# Designing a minibinder for a Rhizobium OmpR family response regulator

The target, an OmpR family DNA-binding response regulator from Rhizobium (possibly a single domain): MSRILIVEDEMLIAFTLEAMLVDLGHEVVAIARRLDEALEMVKTTTFDIAVLDLKLGTEMTFPVADLLIELKRNFIFSTGFDEAELDGRYSQPVLEKPTTKRGWSS

The starting design, an 81-residue minibinder: PKKKKPLSPKEIEEAFRQIKRRIRILLKSPGNPETWRKAKEELIEIIDEYNIDVDVDIFMEVLEEMIISKDSLEEIIKKAQ

A model of the two together, with the target as the first chain:
């Protein structure tokens, strides 16, 4: 049982992830959708682990990952088709997920 | 045709709550085709009621792919701790 911060800009993806985590016995304490939100929540929210999307819109979440490492907070990456951009940059575990960017309404 | 109107904050919150509840019900019996059929039917009703701009077929496909990976998610979370 862990308290989880989700960093994800696609809300239906975030809801599905939340539902899966709750079904596994975890608690989702917050969802950050933007980079500035994520940076603030990482400092101000009580959580055990963050689930960090690689991108929020067009922005990479590396500043959030670097802050989590600086603060010694646990996290995993959640990524779609752009996993290659990690290429050994971080040692944290990676979840591959489908992305809605190809066919989501927009 | 009836196209989406801007949702109020309360309508957005209620739509999200209903969608999350249906996803949770689906997670209780993900191997049962009847559960998937019922979930899709109910999600269509929510999308229509709240005039949400989403392709239900694409959303159901995304749900299925993510739910298949639930055990991998748990394994990965344990590795991070």
């Amino acid at each position: 049982m862990s308290r989880i911060l989700i960093v994800e800009d696609e809300m239906l993806i975030a809801f599905t992830l939340e539902a899966m985590l709750v079904d596994l016995g975890h608690e989702v304490v917050a969802i950050a959708r933007r980079l500035d939100e994520a940076l603030e929540m990482v400092k101000t929210t009580t959580f055990d682990i963050a689930v960090l999307d690689l991108k929020l819109g067009t922005e990479m979440t590396f500043p959030v990952a670097d802050l989590l490492i600086e603060l010694k907070r646990n996290f995993i990456f959640s990524t779609g088709f752009d996993e290659a951009e990690l290429d050994g940059r971080y040692s944290q575990p990676v979840l591959e997920k489908p992305t809605t960017k190809r066919g989501w309404s927009s | 045709p009836k196209k989406k109107k801007p949702l109020s904050p309360k309508e957005i919150e209620e739509a999200f709550r209903q969608i999350k509840r249906r996803i949770r019900i689906l997670l209780k019996s993900p191997g049962n085709p009847e559960t998937w059929r019922k979930a899709k039917e109910e999600l269509i009703e929510i999308i229509d009621e709240y005039n949400i701009d989403v392709d239900v077929d694409i959303f159901m496909e995304v749900l299925e792919e993510m739910i298949i990976s639930k055990d991998s998610l748990e394994e990965i979370i344990k590795k991070a701790q």

The binder's helices 1 and 3 lie against a largely nonpolar target helix running from L12 to L24. Helix 3 also reaches the target's I76 and the stretch from P93 to P98. All structures and outcomes here are computed, not measured: changes in binding reflect how a structure predictor rates each modelled interface.

Substitutions are always in the binder, and each mutant is compared with the working design, the best so far. They come in pairs, so explanations are inferences.

## Helix 3 and its neighbors

What does E65Q/I76V, in helix 3, do to the starting design?

Prediction: The mutant ranks about the same and is set aside. Q65 rests on target P98 as glutamate did, and V76 keeps isoleucine's contacts with target I76 and P93 to L95. Neither the charge nor the extra carbon appears essential.

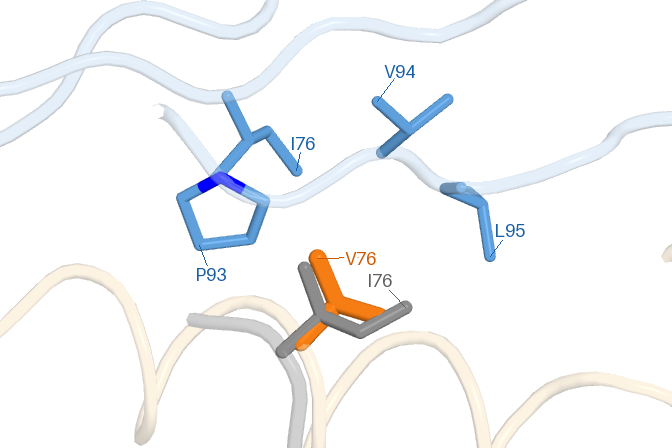
I76V beside target I76, P93, V94 and L95, with the old side chain gray, the new one orange and the target's residues blue. These views use one predicted model apiece and draw its polar contacts as dashes; the text goes by what most predictions agree on, which may be fewer bonds.

What about D53N/I58H, in a loop and early helix 3?

Prediction: The modelled interface holds level, and the working design stays. D53 only grazed target S105, and asparagine finds no lasting partner. H58 lies against target T100 instead of W104, suggesting that the tryptophan contact is dispensable.

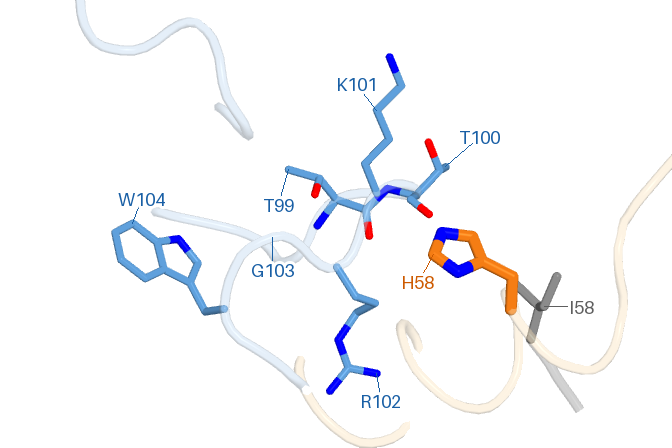
I58H beside target T100, R102 and W104.

How does I23F/M66Y, putting aromatic rings in helices 1 and 3, fare?

Prediction: It ranks far worse. F23 retains contact with target T16 and A19, but Y66 loses target I13 and L17 while keeping T16, M20 and P98. A rigid ring may be unable to follow this surface as flexible methionine does.

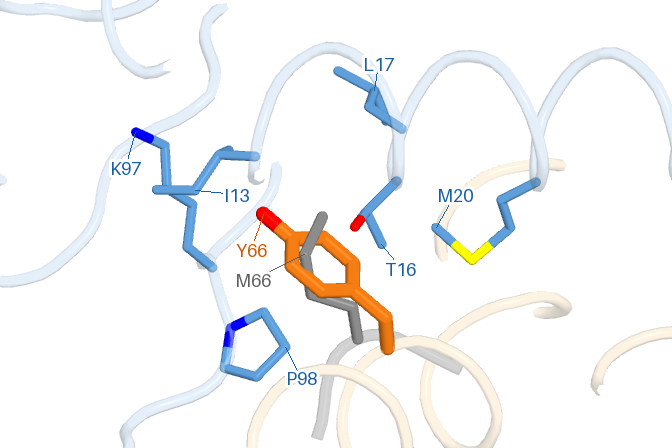
M66Y beside target I13, T16, L17, M20 and P98.

What follows from I76Y/A80R, late in helix 3?

Prediction: The pair is computed to be unfavorable. R80 adds packing against target I49 and N74, whereas Y76 gives up target I76 and V94. The larger side chains may sit poorly on these strands.

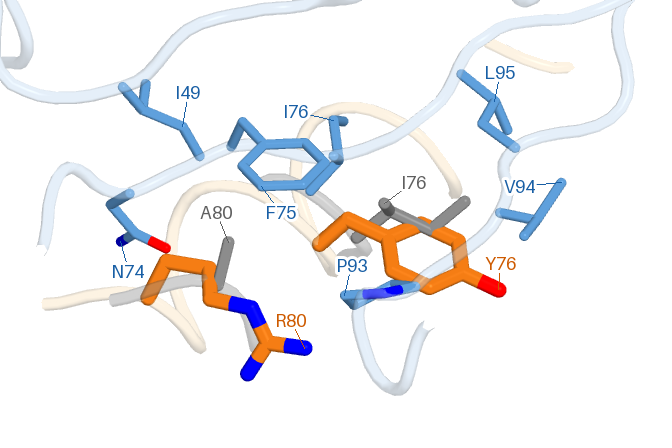
A80R and I76Y beside target I49, N74, I76 and P93 to L95.

And M66V/K70I, midway along helix 3?

Prediction: The modelled interface deteriorates sharply. Short, branched V66 no longer reaches target I13, L17 or P98. I70 still touches target M20 and L24 but cannot form lysine's salt bridge with D23. Either loss could matter.

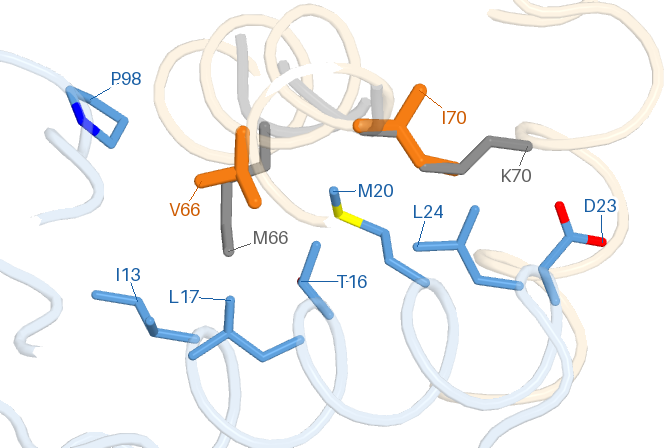
M66V and K70I beside target I13, L17, M20, D23, L24 and P98.

What happens with I58V/V62I, early in helix 3?

Prediction: The ranking hardly moves, so neither is kept. V58 exchanges target W104 for T100, and I62 packs against target I13 and P98 to T100, an area valine only skimmed. The added contact brings no evident net benefit.

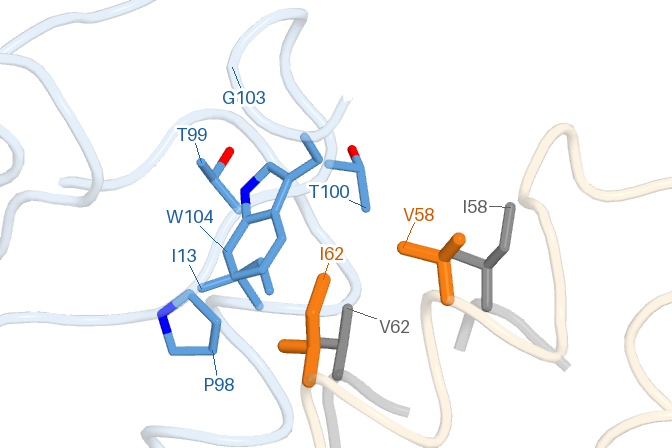
V62I and I58V beside target I13, P98, T100 and W104.

## Helix 1 and the binder's C-terminal end

How does I23M/Q81L, in helix 1 and at the last residue, compare?

Prediction: It ranks worse. M23 trades target A19 for F15. L81 touches target D48 and I49 but forfeits glutamine's hydrogen bond to S2, and binder A80 loses its backbone hydrogen bond to target N74. Nonpolar contact may be a poor replacement here.

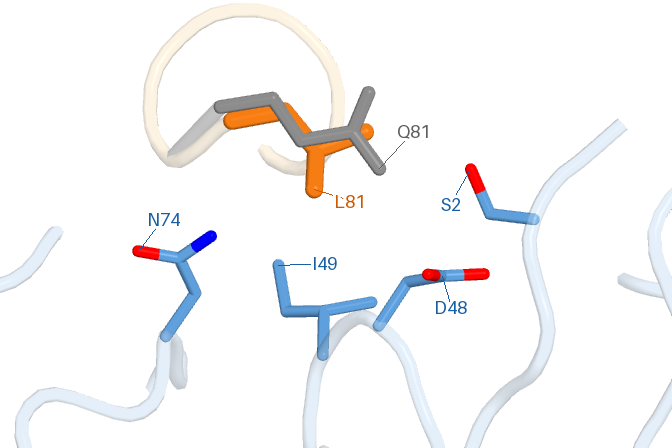
Q81L beside target S2, D48, I49 and N74.

What comes of L27A/E65L, in helices 1 and 3?

Prediction: The pair is predicted to stabilize the complex, and this mutant becomes the working design. A27 keeps target A19 but releases M20 and D23. L65 offers target P98 a nonpolar partner, plausibly a better match than glutamate, and binder V62 now joins it there. The gain comes despite lost salt bridges from binder K20 and K28 to target E18 and D23, respectively.

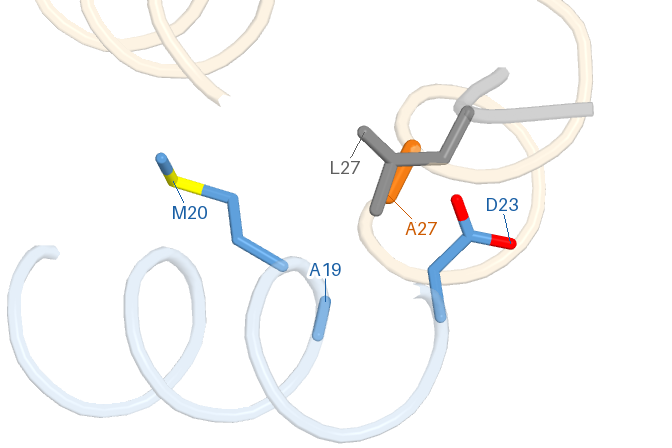
L27A beside target A19, M20 and D23.

What does I76Y/A80L do at the end of helix 3?

Prediction: It is computed to be strongly unfavorable. Y76 keeps isoleucine's partners and hydrogen-bonds to the backbone of target V94, while L80 leaves target P93 and spreads onto N74, F75 and I76. These contacts do not explain the drop, though the bulk may displace the helix: binder L73 and K79 lose target L24 and P93, respectively.

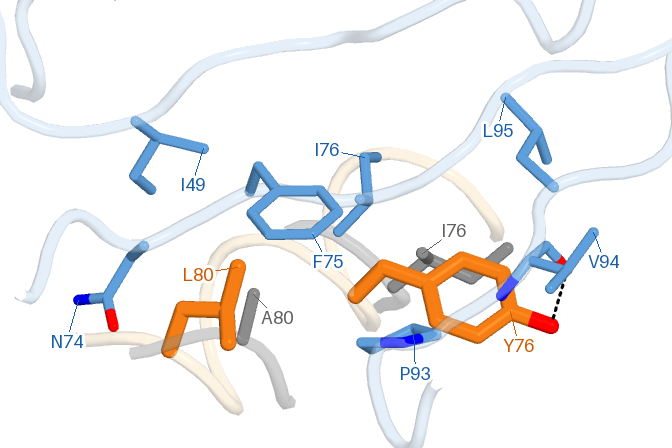
A80L and I76Y beside target I49, N74 to I76 and P93 to L95.

## Along the target's L12 to L24 helix

How does I58G/M66I, in helix 3, turn out?

Prediction: This mutant ranks far worse. G58 loses target T100, and glycine tends to weaken helices. I66 holds target T16 and M20 but misses I13, L17 and P98, probably because it lacks methionine's reach.

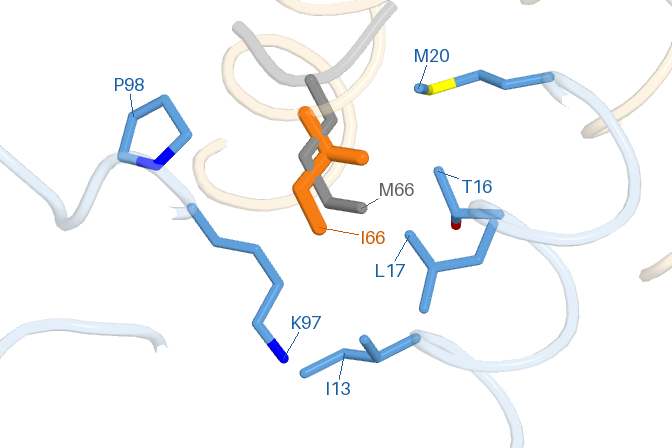
M66I beside target I13, T16, L17, M20 and P98.

What if both helices give up a lysine, in K20E/K70N?

Prediction: The change is expected to destabilize the complex greatly. E20 leaves target F15 and brings a negative charge near E18. N70 keeps target M20 but loses L24 and the D23 salt bridge. Positive charge seems better suited to this acidic flank.

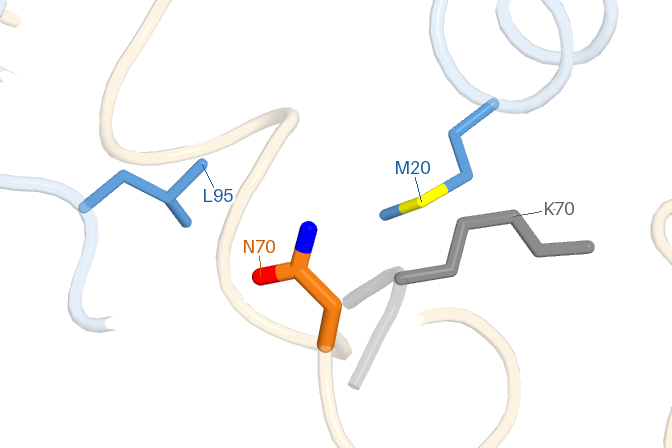
K70N beside target M20 and L95, with the old binder laid onto the new pose.

Where does F59A/M66I, in helix 3, rank?

Prediction: Far worse than the working design. A59 scarcely reaches target L12, which the phenylalanine ring covered. I66 keeps most of methionine's partners this time, yet again misses target L17. Both substitutions thin the nonpolar packing.

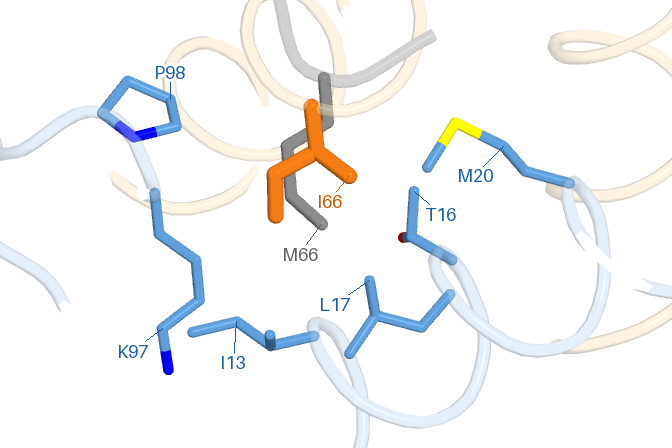
M66I beside target I13, T16, L17, M20 and P98.

What is the effect of I23V/E74V, in helices 1 and 3?

Prediction: The modelled interface deteriorates markedly. V23 shifts from target F15 to A19. V74 retains target L24 but cannot hydrogen-bond to H26, which binder I77 also leaves. That polar link may matter, as may valine's poor fit in helices.

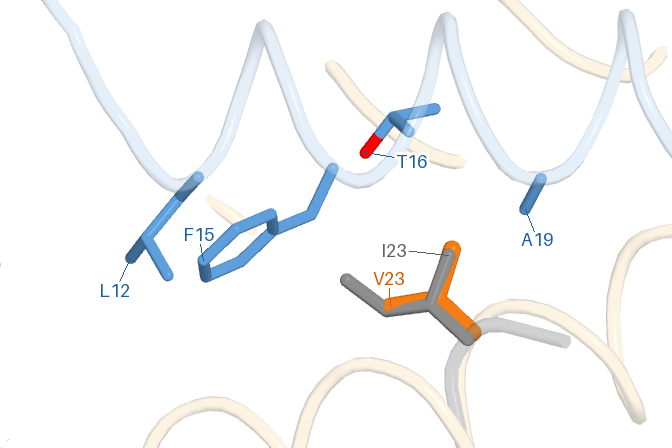
I23V beside target F15, T16 and A19.

And L63F/K79A, both in helix 3?

Prediction: The pair is computed to be unfavorable. F63 packs against target T16, which leucine only brushed, while A79 largely lets go of target P93. Lysine's long carbon chain may be useful against that proline.

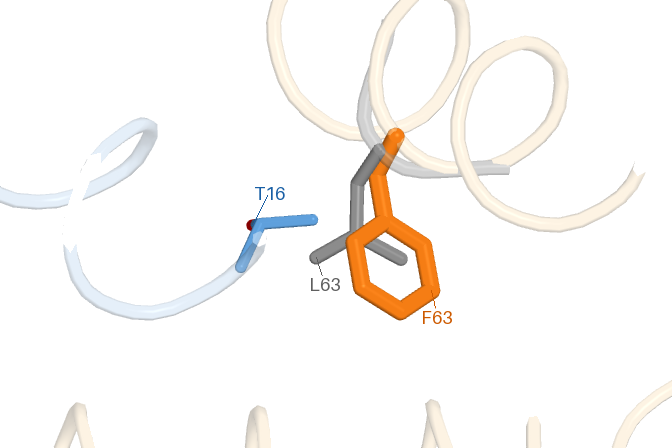
L63F beside target T16.

## Around the edges of the site

What does I23L/I76A, in helices 1 and 3, bring?

Prediction: The modelled interface improves, and both substitutions are carried forward. L23 keeps target F15 but leaves T16, and A76 touches only target I76, releasing P93 to L95. Binder A27, L63 and I77 gain target M20, T16 and I49, respectively. Perhaps these unbranched-at-the-base, helix-favoring residues let their neighbors settle closer.

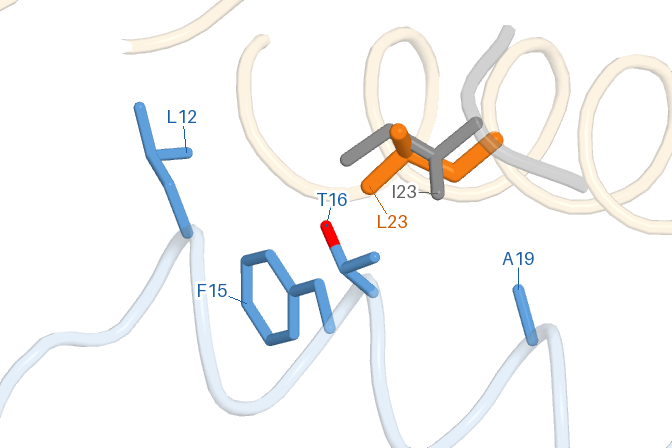
I23L beside target L12, F15, T16 and A19.

How about I58Q/E61T, early in helix 3?

Prediction: The ranking is essentially unchanged, and the mutant is not adopted. Q58 packs against target T100, which isoleucine now barely met. T61 loses glutamate's T100 contact and its salt bridge with target R102, so that bridge seems optional.

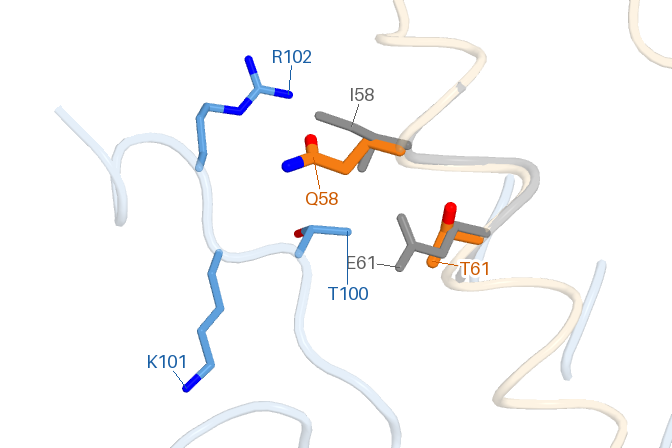
I58Q and E61T beside target T100, K101 and R102.

What results from V54M/M66I, in the loop and helix 3?

Prediction: The mutant is predicted to destabilize the complex. M54 touches target L12 as valine did, but I66 loses target I13, L17 and P98. New contacts from binder I58 to target E10, L12 and I13 apparently do not compensate.

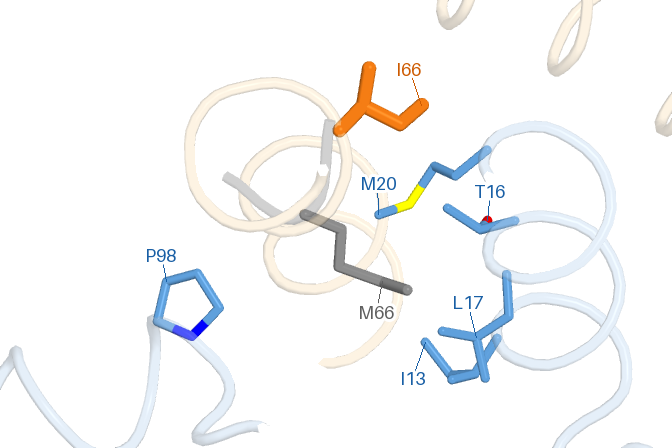
M66I beside target I13, T16, L17, M20 and P98.

How does F59L/A76S, at opposite ends of helix 3, fare?

Prediction: It ranks worse. L59 keeps target L12 but loses I13. S76 still meets target I76, now placing a hydroxyl against a nonpolar side chain. Either change could be responsible.

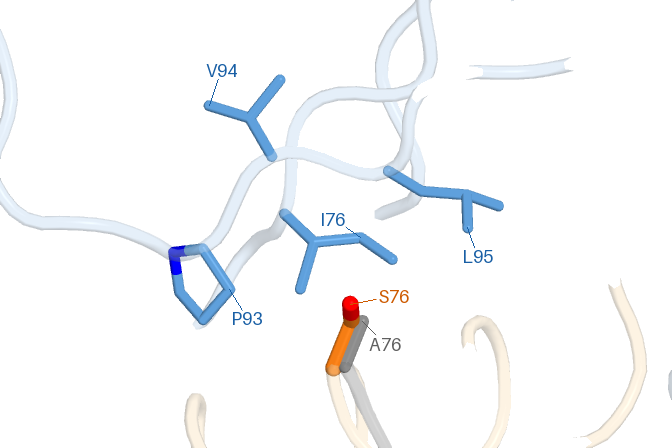
A76S beside target I76, P93, V94 and L95.

## What this target wants from a binder

The best design carries I23L/L27A/E65L/I76A and ranks far better than the start, with a confidently predicted interface.

Its sequence: PKKKKPLSPKEIEEAFRQIKRRLRILAKSPGNPETWRKAKEELIEIIDEYNIDVDVDIFMEVLELMIISKDSLEEAIKKAQ

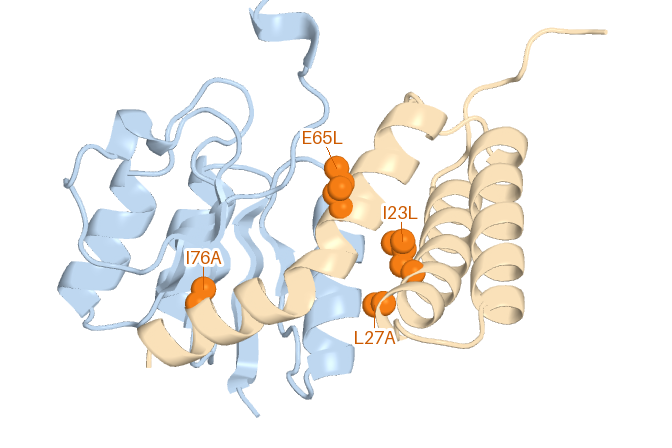
The final complex, with the target pale blue, the binder pale orange and the side chains that differ from the start as orange spheres.

The predictions favor a nonpolar core built around binder M66, whose long, flexible side chain spans target I13, T16, L17, M20 and P98. Every mutant replacing it loses L17 and ranks worse, although none changes it alone. Binder F59 appears to need its large ring over target L12 and I13. Binder F16 and L73, never varied, cover target F15 and the M20 to L24 patch, respectively.

Around this core, the predictions favor keeping binder K70 against target D23, E74 against H26, Q81 against S2 and K79 against P93. They also favor leucine at binder positions 23 and 65 and alanine at 27 and 76, with credit shared within each tested pair. Position 58 tolerates several side chains.

They argue against branched or aromatic replacements for binder M66, added bulk at 76 and 80 together, and negative charge near target E18. More contact is not reliably better: both predicted gains include trimming a side chain to alanine.